A phenylalanine, with a tyrosine beside it, forms an aromatic patch on one helix of the target, a DUF3908 family protein from Bacillales. A 75-residue minibinder lies across this patch.

Target sequence: MEITYSEFLEGMKRLGFYNSDIEDQYYSLNDIVDESKILHFYPKNYLFKDKPFNEAQIFLFEKEKIRIISFLEGGYVSIINRTLNTVLRVELLHKNRGSSSLTLYFDDGDTYFLDSKLDSVSHNFKLQEVILAIYKYL

Starting binder: GLTSEEIKELLKPIAKALNEEIDSLEEALNDVEDEVKETGEPPTPEQARALSELQALIDSVEAQFDAVAAVFDAQ

Computed backbone of the complex, before any changes:
Amino acid sequence: MEITYSEFLEGMKRLGFYNSDIEDQYYSLNDIVDESKILHFYPKNYLFKDKPFNEAQIFLFEKEKIRIISFLEGGYVSIINRTLNTVLRVELLHKNRGSSSLTLYFDDGDTYFLDSKLDSVSHNFKLQEVILAIYKYL
Amino acid sequence: GLTSEEIKELLKPIAKALNEEIDSLEEALNDVEDEVKETGEPPTPEQARALSELQALIDSVEAQFDAVAAVFDAQ
Repeated sequence: MEITYSEFLEGMKRLGFYNSDIEDQYYSLNDIVDESKILHFYPKNYLFKDKPFNEAQIFLFEKEKIRIISFLEGGYVSIINRTLNTVLRVELLHKNRGSSSLTLYFDDGDTYFLDSKLDSVSHNFKLQEVILAIYKYL
Repeated sequence: GLTSEEIKELLKPIAKALNEEIDSLEEALNDVEDEVKETGEPPTPEQARALSELQALIDSVEAQFDAVAAVFDAQ
């Protein structure tokens, strides 16, 4: 399975069949996210069988902004938009045929950490490819 | 007989079990894909067989989920 926003939405739709909070969140994303603007998609805490969906966080890299989306109890979706010019520093740690991590430092002191090994059980190399694409984009 | 809402409630645990199986099979498929990527070479005959068999199982369970979803939507 490819790691794309479209595949993520299909997974949410299946979960929503038996979870009304996720069903509400699925429709909320469709109201708010324009899939055609997404250049890169990265999920955290999602590619794990033993983690509840309300721990999931996704990153949508668009032309002018990064959208950081969390799925909260009660069927709420939290969205933080960060303009690209607020990224002060990007740090890549990369090992071919190993793993990669990317740290984003923002001008307000917030940091975000993407790690191909820690962010999935079995998708290390697919996440590594996404991390490298994000690094090259930024 | 059962109401539409009662039928939907009976279908939910079935949909959940099918989706959990899809997730399990996807994880197993990606484990094999990662093994292949680590070597940098084409899959062995055994790895190729595993990829094919796991994909066929995923397709089958997805079809079962779709069938359950269709009954649910007809309510």

Every structure and every effect on binding described here is predicted by computation, not measured.

The aromatic pair is the target's F17 and Y18. The binder's second helix rests on F17, while its first runs from Y18 past the target's K49 to H123, F125 and K126. Each mutant is made from the incumbent, the best design so far, and compared with it.

What does E38V, near the end of the binder's first helix, do?

Result: Computed binding is about the same, and the starting design remains the incumbent. Glutamate and valine both lie against the target's F125, which suggests that this contact does not need a charge.

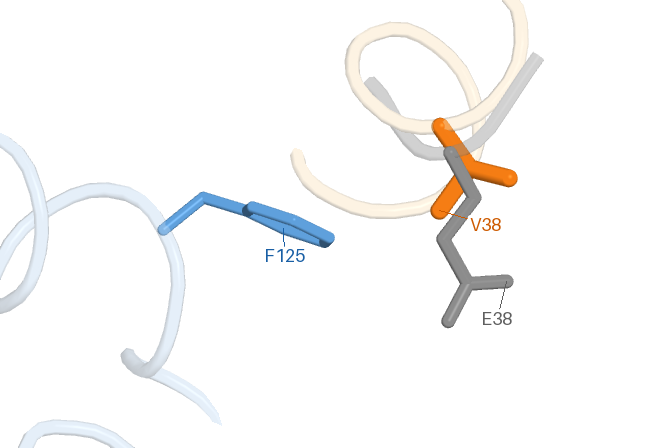
E38V beside the target's F125, with the old side chain in gray, the new one in orange and target residues in blue. Only one of the repeated predictions is pictured each time, with dashes for its possible hydrogen bonds; only those that persist from model to model count as bonds in the text.

How does G40N, in the binder's loop, fare?

Result: The substitution is predicted to be neutral and is not kept. Glycine only grazes the target's R97, whereas asparagine settles against it, but the fuller contact brings no evident benefit.

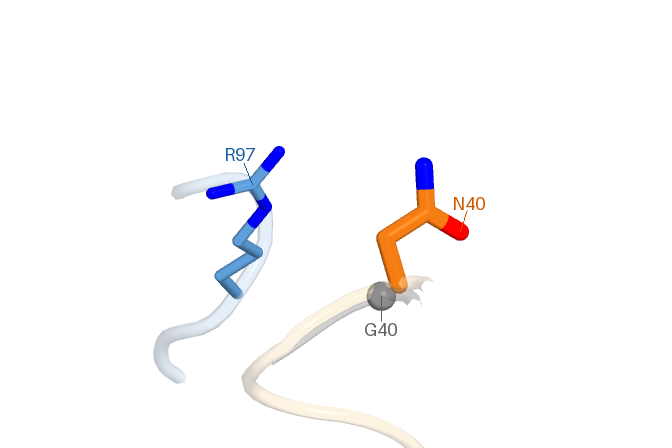
G40N and the target's R97.

What follows from A15L in the first helix?

Result: Computed binding goes up, and this mutant becomes the incumbent. Alanine scarcely reaches the target's F17 and Y18, while leucine rests against F17. The larger nonpolar side chain probably helps by covering more of the aromatic ring. Elsewhere, the binder's D73 also meets F17, and the target's R14 trades a hydrogen bond with the binder's N19 for a salt bridge with its E62.

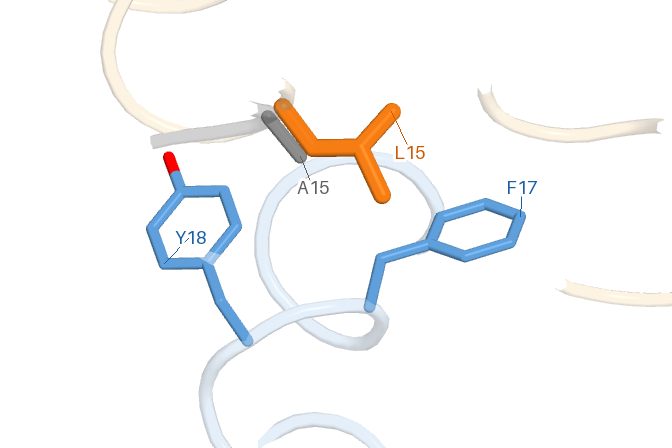
A15L with the target's F17 and Y18.

What about F72Y in the second helix?

Result: The mutant ranks level with the incumbent, so phenylalanine stays. Either ring lies against the target's F17, and the added hydroxyl seems to offer little. The target's R14 switches back from the binder's E62 to N19.

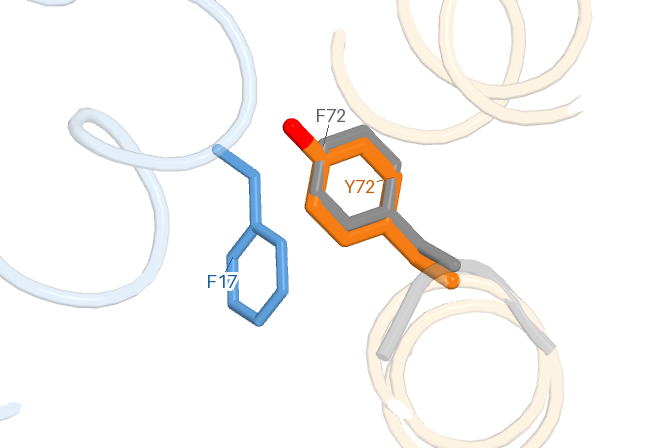
F72Y next to the target's F17.

How does L15M compare?

Result: Computed binding holds steady, and leucine is retained. Methionine contacts the target's F17 as leucine does, consistent with a position that accepts nonpolar bulk in more than one shape.

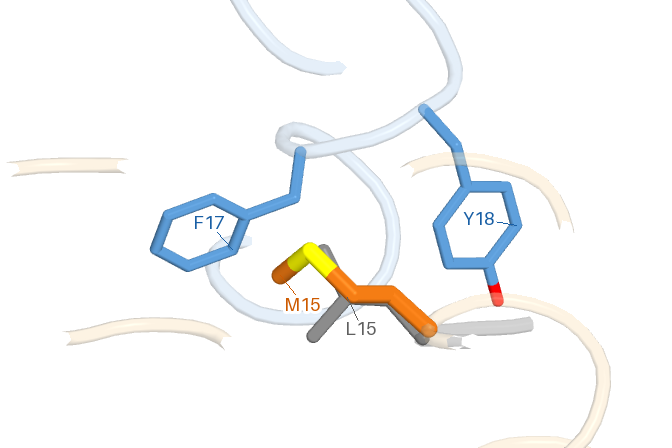
L15M alongside the target's F17 and Y18.

What happens with S24D, midway along the first helix?

Result: The prediction is neutral, and serine stays. Serine makes only glancing contact with the target's K49, whereas aspartate forms a salt bridge with it. The attraction may be offset by the cost of drawing both charges away from water.

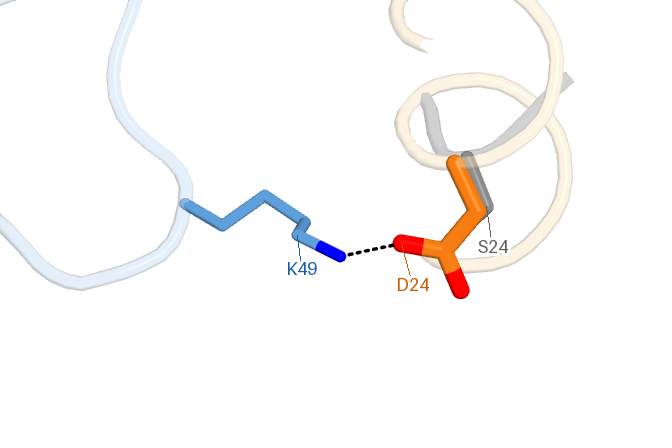
S24D and the target's K49.

What is the effect of E27Q, one turn further on?

Result: The ranking hardly moves, and glutamate is kept. Glutamine gives up the packing and salt bridge with the target's K49 and leans on its V121 instead. The binder's D34 gains a hydrogen bond to the target's N124 backbone, and R14 again swaps the binder's E62 for N19. Either these shifts balance out or the bridge to K49 is worth little.

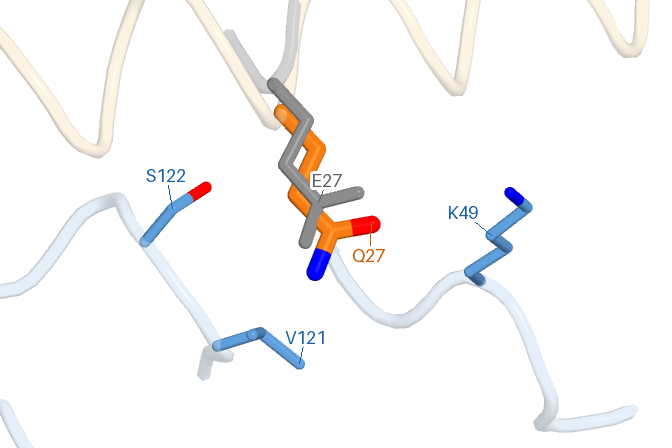
E27Q among the target's K49, V121 and S122.

Where does K16L, in the first helix, rank?

Result: It ranks worse, so lysine stays. Both side chains lie against the target's Y18, and the accompanying switch of R14 from the binder's E62 to N19 also occurs in neutral mutants. The contacts therefore do not explain the drop. One possibility is that this position prefers a side chain with a polar tip.

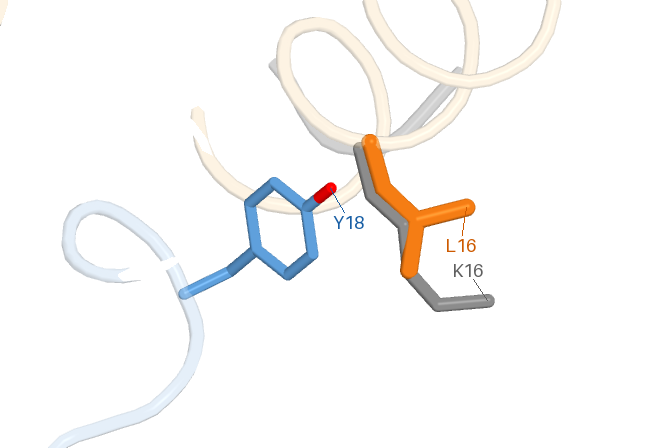
K16L beside the target's Y18.

And K16E, at the same position?

Result: Reversing the charge is predicted to be neutral, and the incumbent stands. Glutamate keeps the contact with the target's Y18, R14 makes the same switch, and the binder's D34 bonds to the target's N124 backbone. Since lysine and glutamate both outrank leucine, polarity seems to matter here more than the sign of the charge.

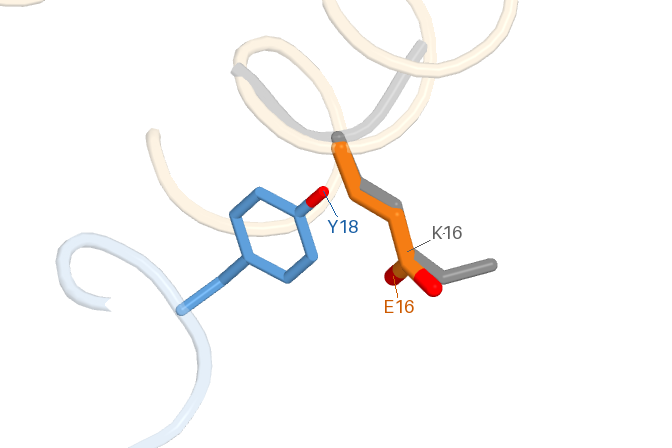
K16E beside the target's Y18.

What does E33V do, later in the first helix?

Result: Computed binding is essentially unchanged, and the substitution is dropped. Glutamate forms a salt bridge with the target's K126, while valine finds no lasting partner. The bridge appears dispensable, although a hydrogen bond gained between the binder's D34 and the target's N124 backbone may compensate.

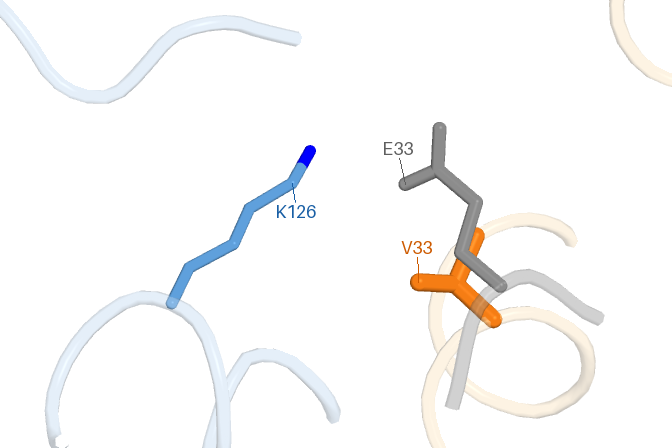
E33V and the target's K126.

How does N30G, one turn earlier, fare?

Result: It is predicted to be beneficial and joins A15L in the new incumbent. Asparagine lies against the target's S122 and H123 and hydrogen-bonds to H123 and K126, whereas glycine only brushes S122 and H123. Meanwhile, the binder's E27 gains a backbone hydrogen bond with S122, its D34 bonds to the target's N124 backbone, and R14 returns from the binder's E62 to N19.

Glycine usually costs a helix some stability, but removing the side chain may let this one sit more snugly against the target's loop. The D34 bond and the R14 switch also appear in neutral mutants, so they are unlikely to explain the gain by themselves.

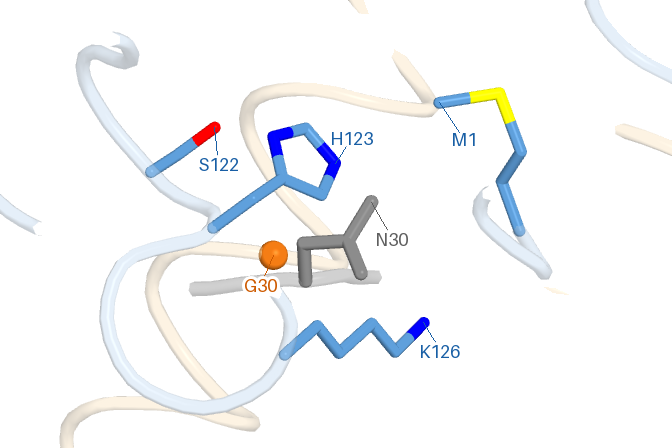
N30G with the target's M1, S122, H123 and K126.

What comes of lengthening a nearby side chain with D34E?

Result: The two designs rank about equally, and aspartate stays. Both acids contact the target's H123, N124 and F125 and hydrogen-bond to the backbone of N124 and F125. Glutamate also reaches S122, which apparently adds little once those bonds are in place.

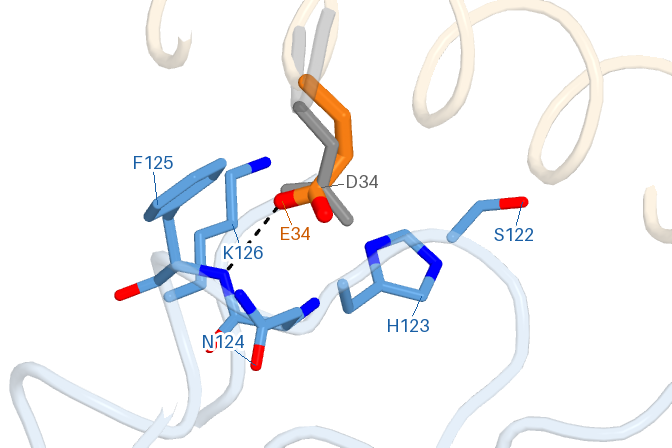
D34E with the target's S122, H123, N124, F125 and K126.

What about T39S, at the end of the first helix?

Result: Computed binding barely shifts, and threonine is retained. Threonine makes a backbone hydrogen bond with the target's R97, while serine only skims that residue. As with G40N, the ranking seems insensitive to contact with R97.

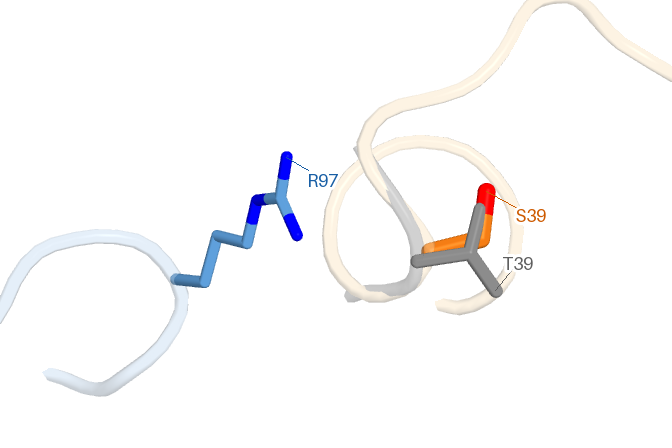
T39S near the target's R97.

How does an aromatic ring, introduced by L15F, compare?

Result: This substitution is predicted to be neutral, so leucine stays. Phenylalanine reaches the target's Y18 as well as F17, but the binder's N19 no longer packs against R14, nor its D73 against F17. The ring may be redistributing contact more than adding it.

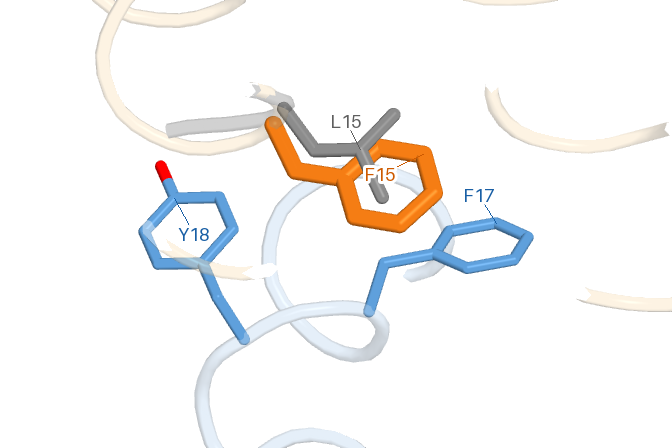
L15F with the target's F17 and Y18.

What is the effect of E38L?

Result: The mutant ranks alongside the incumbent and is not carried forward. Leucine keeps glutamate's contact with the target's F125 and extends to R97. Taken with E38V, this suggests that a more hydrophobic residue earns nothing here.

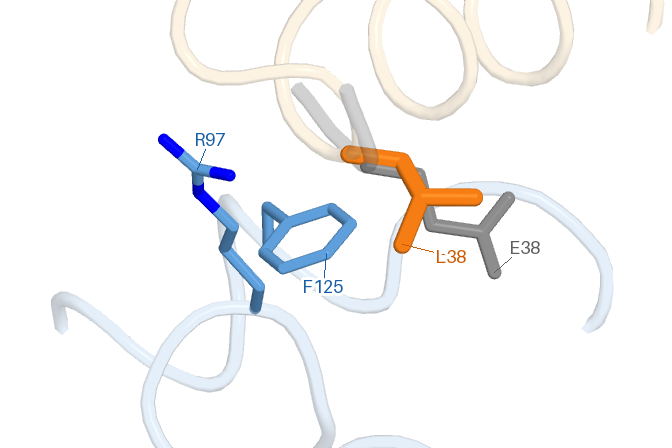
E38L with the target's R97 and F125.

What happens when E26K reverses a charge in the middle of the first helix?

Result: Computed binding stays much the same, and glutamate is kept. Glutamate rests on the target's M1 and hydrogen-bonds to its backbone. Lysine loses these contacts and brings its positive charge close to that of the target's R14. New packing between the binder's I22 and R14 may offset the expected penalty.

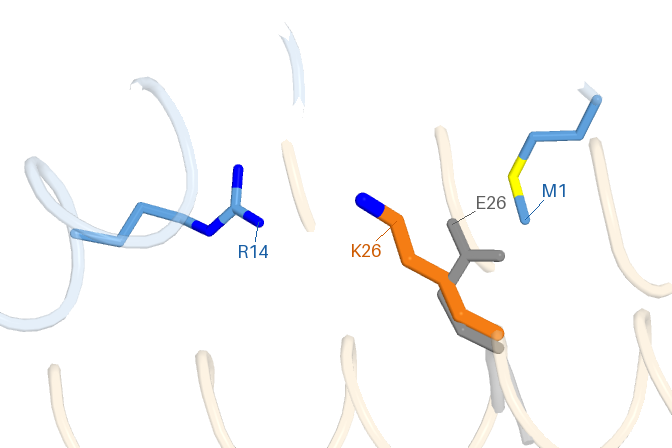
E26K with the target's M1 and R14.

The best design overall carries A15L and N30G. It ranks far better than the start, and its interface is predicted with confidence.

Final binder: GLTSEEIKELLKPILKALNEEIDSLEEALGDVEDEVKETGEPPTPEQARALSELQALIDSVEAQFDAVAAVFDAQ

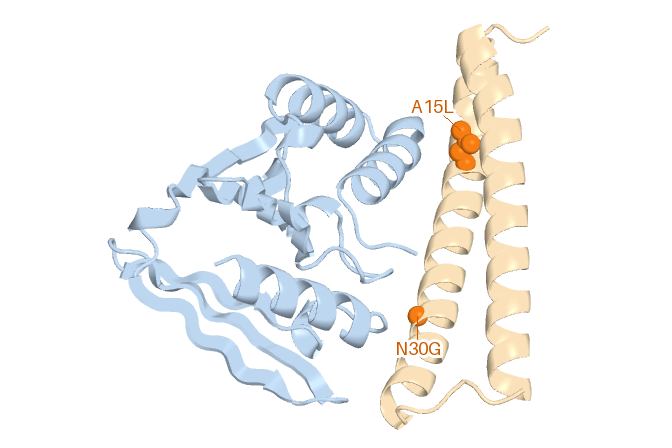
The whole final complex, with the target in pale blue, the binder in pale orange and the substitutions A15L and N30G marked as orange spheres.

The predictions favor a binder that covers the target's aromatic patch. Binder position 15 wants a sizeable nonpolar side chain against F17: leucine outranks alanine, and methionine and phenylalanine do about as well as leucine. The binder's F65, A69, F72 and D73 also surround F17, with tyrosine tolerated at 72. Its K12, K16 and N19 meet the target's Y18, and position 16 accepts either lysine or glutamate.

Opposite the target's S122 and H123, the predictions favor glycine over asparagine at binder position 30. Next to it, either acid at 34 can hydrogen-bond to the target's N124 and F125 backbone. The binder's K37 completes this region by meeting F125 and E129, though like several of the residues around F17 and Y18 it is never varied.

The choices to avoid are alanine at 15, leucine at 16 and asparagine at 30. Adding or removing a salt bridge to the target's K49, removing one to K126, or adjusting contact with R97 does little to computed binding. This target appears to reward nonpolar coverage of F17 and room for its S122–H123 loop.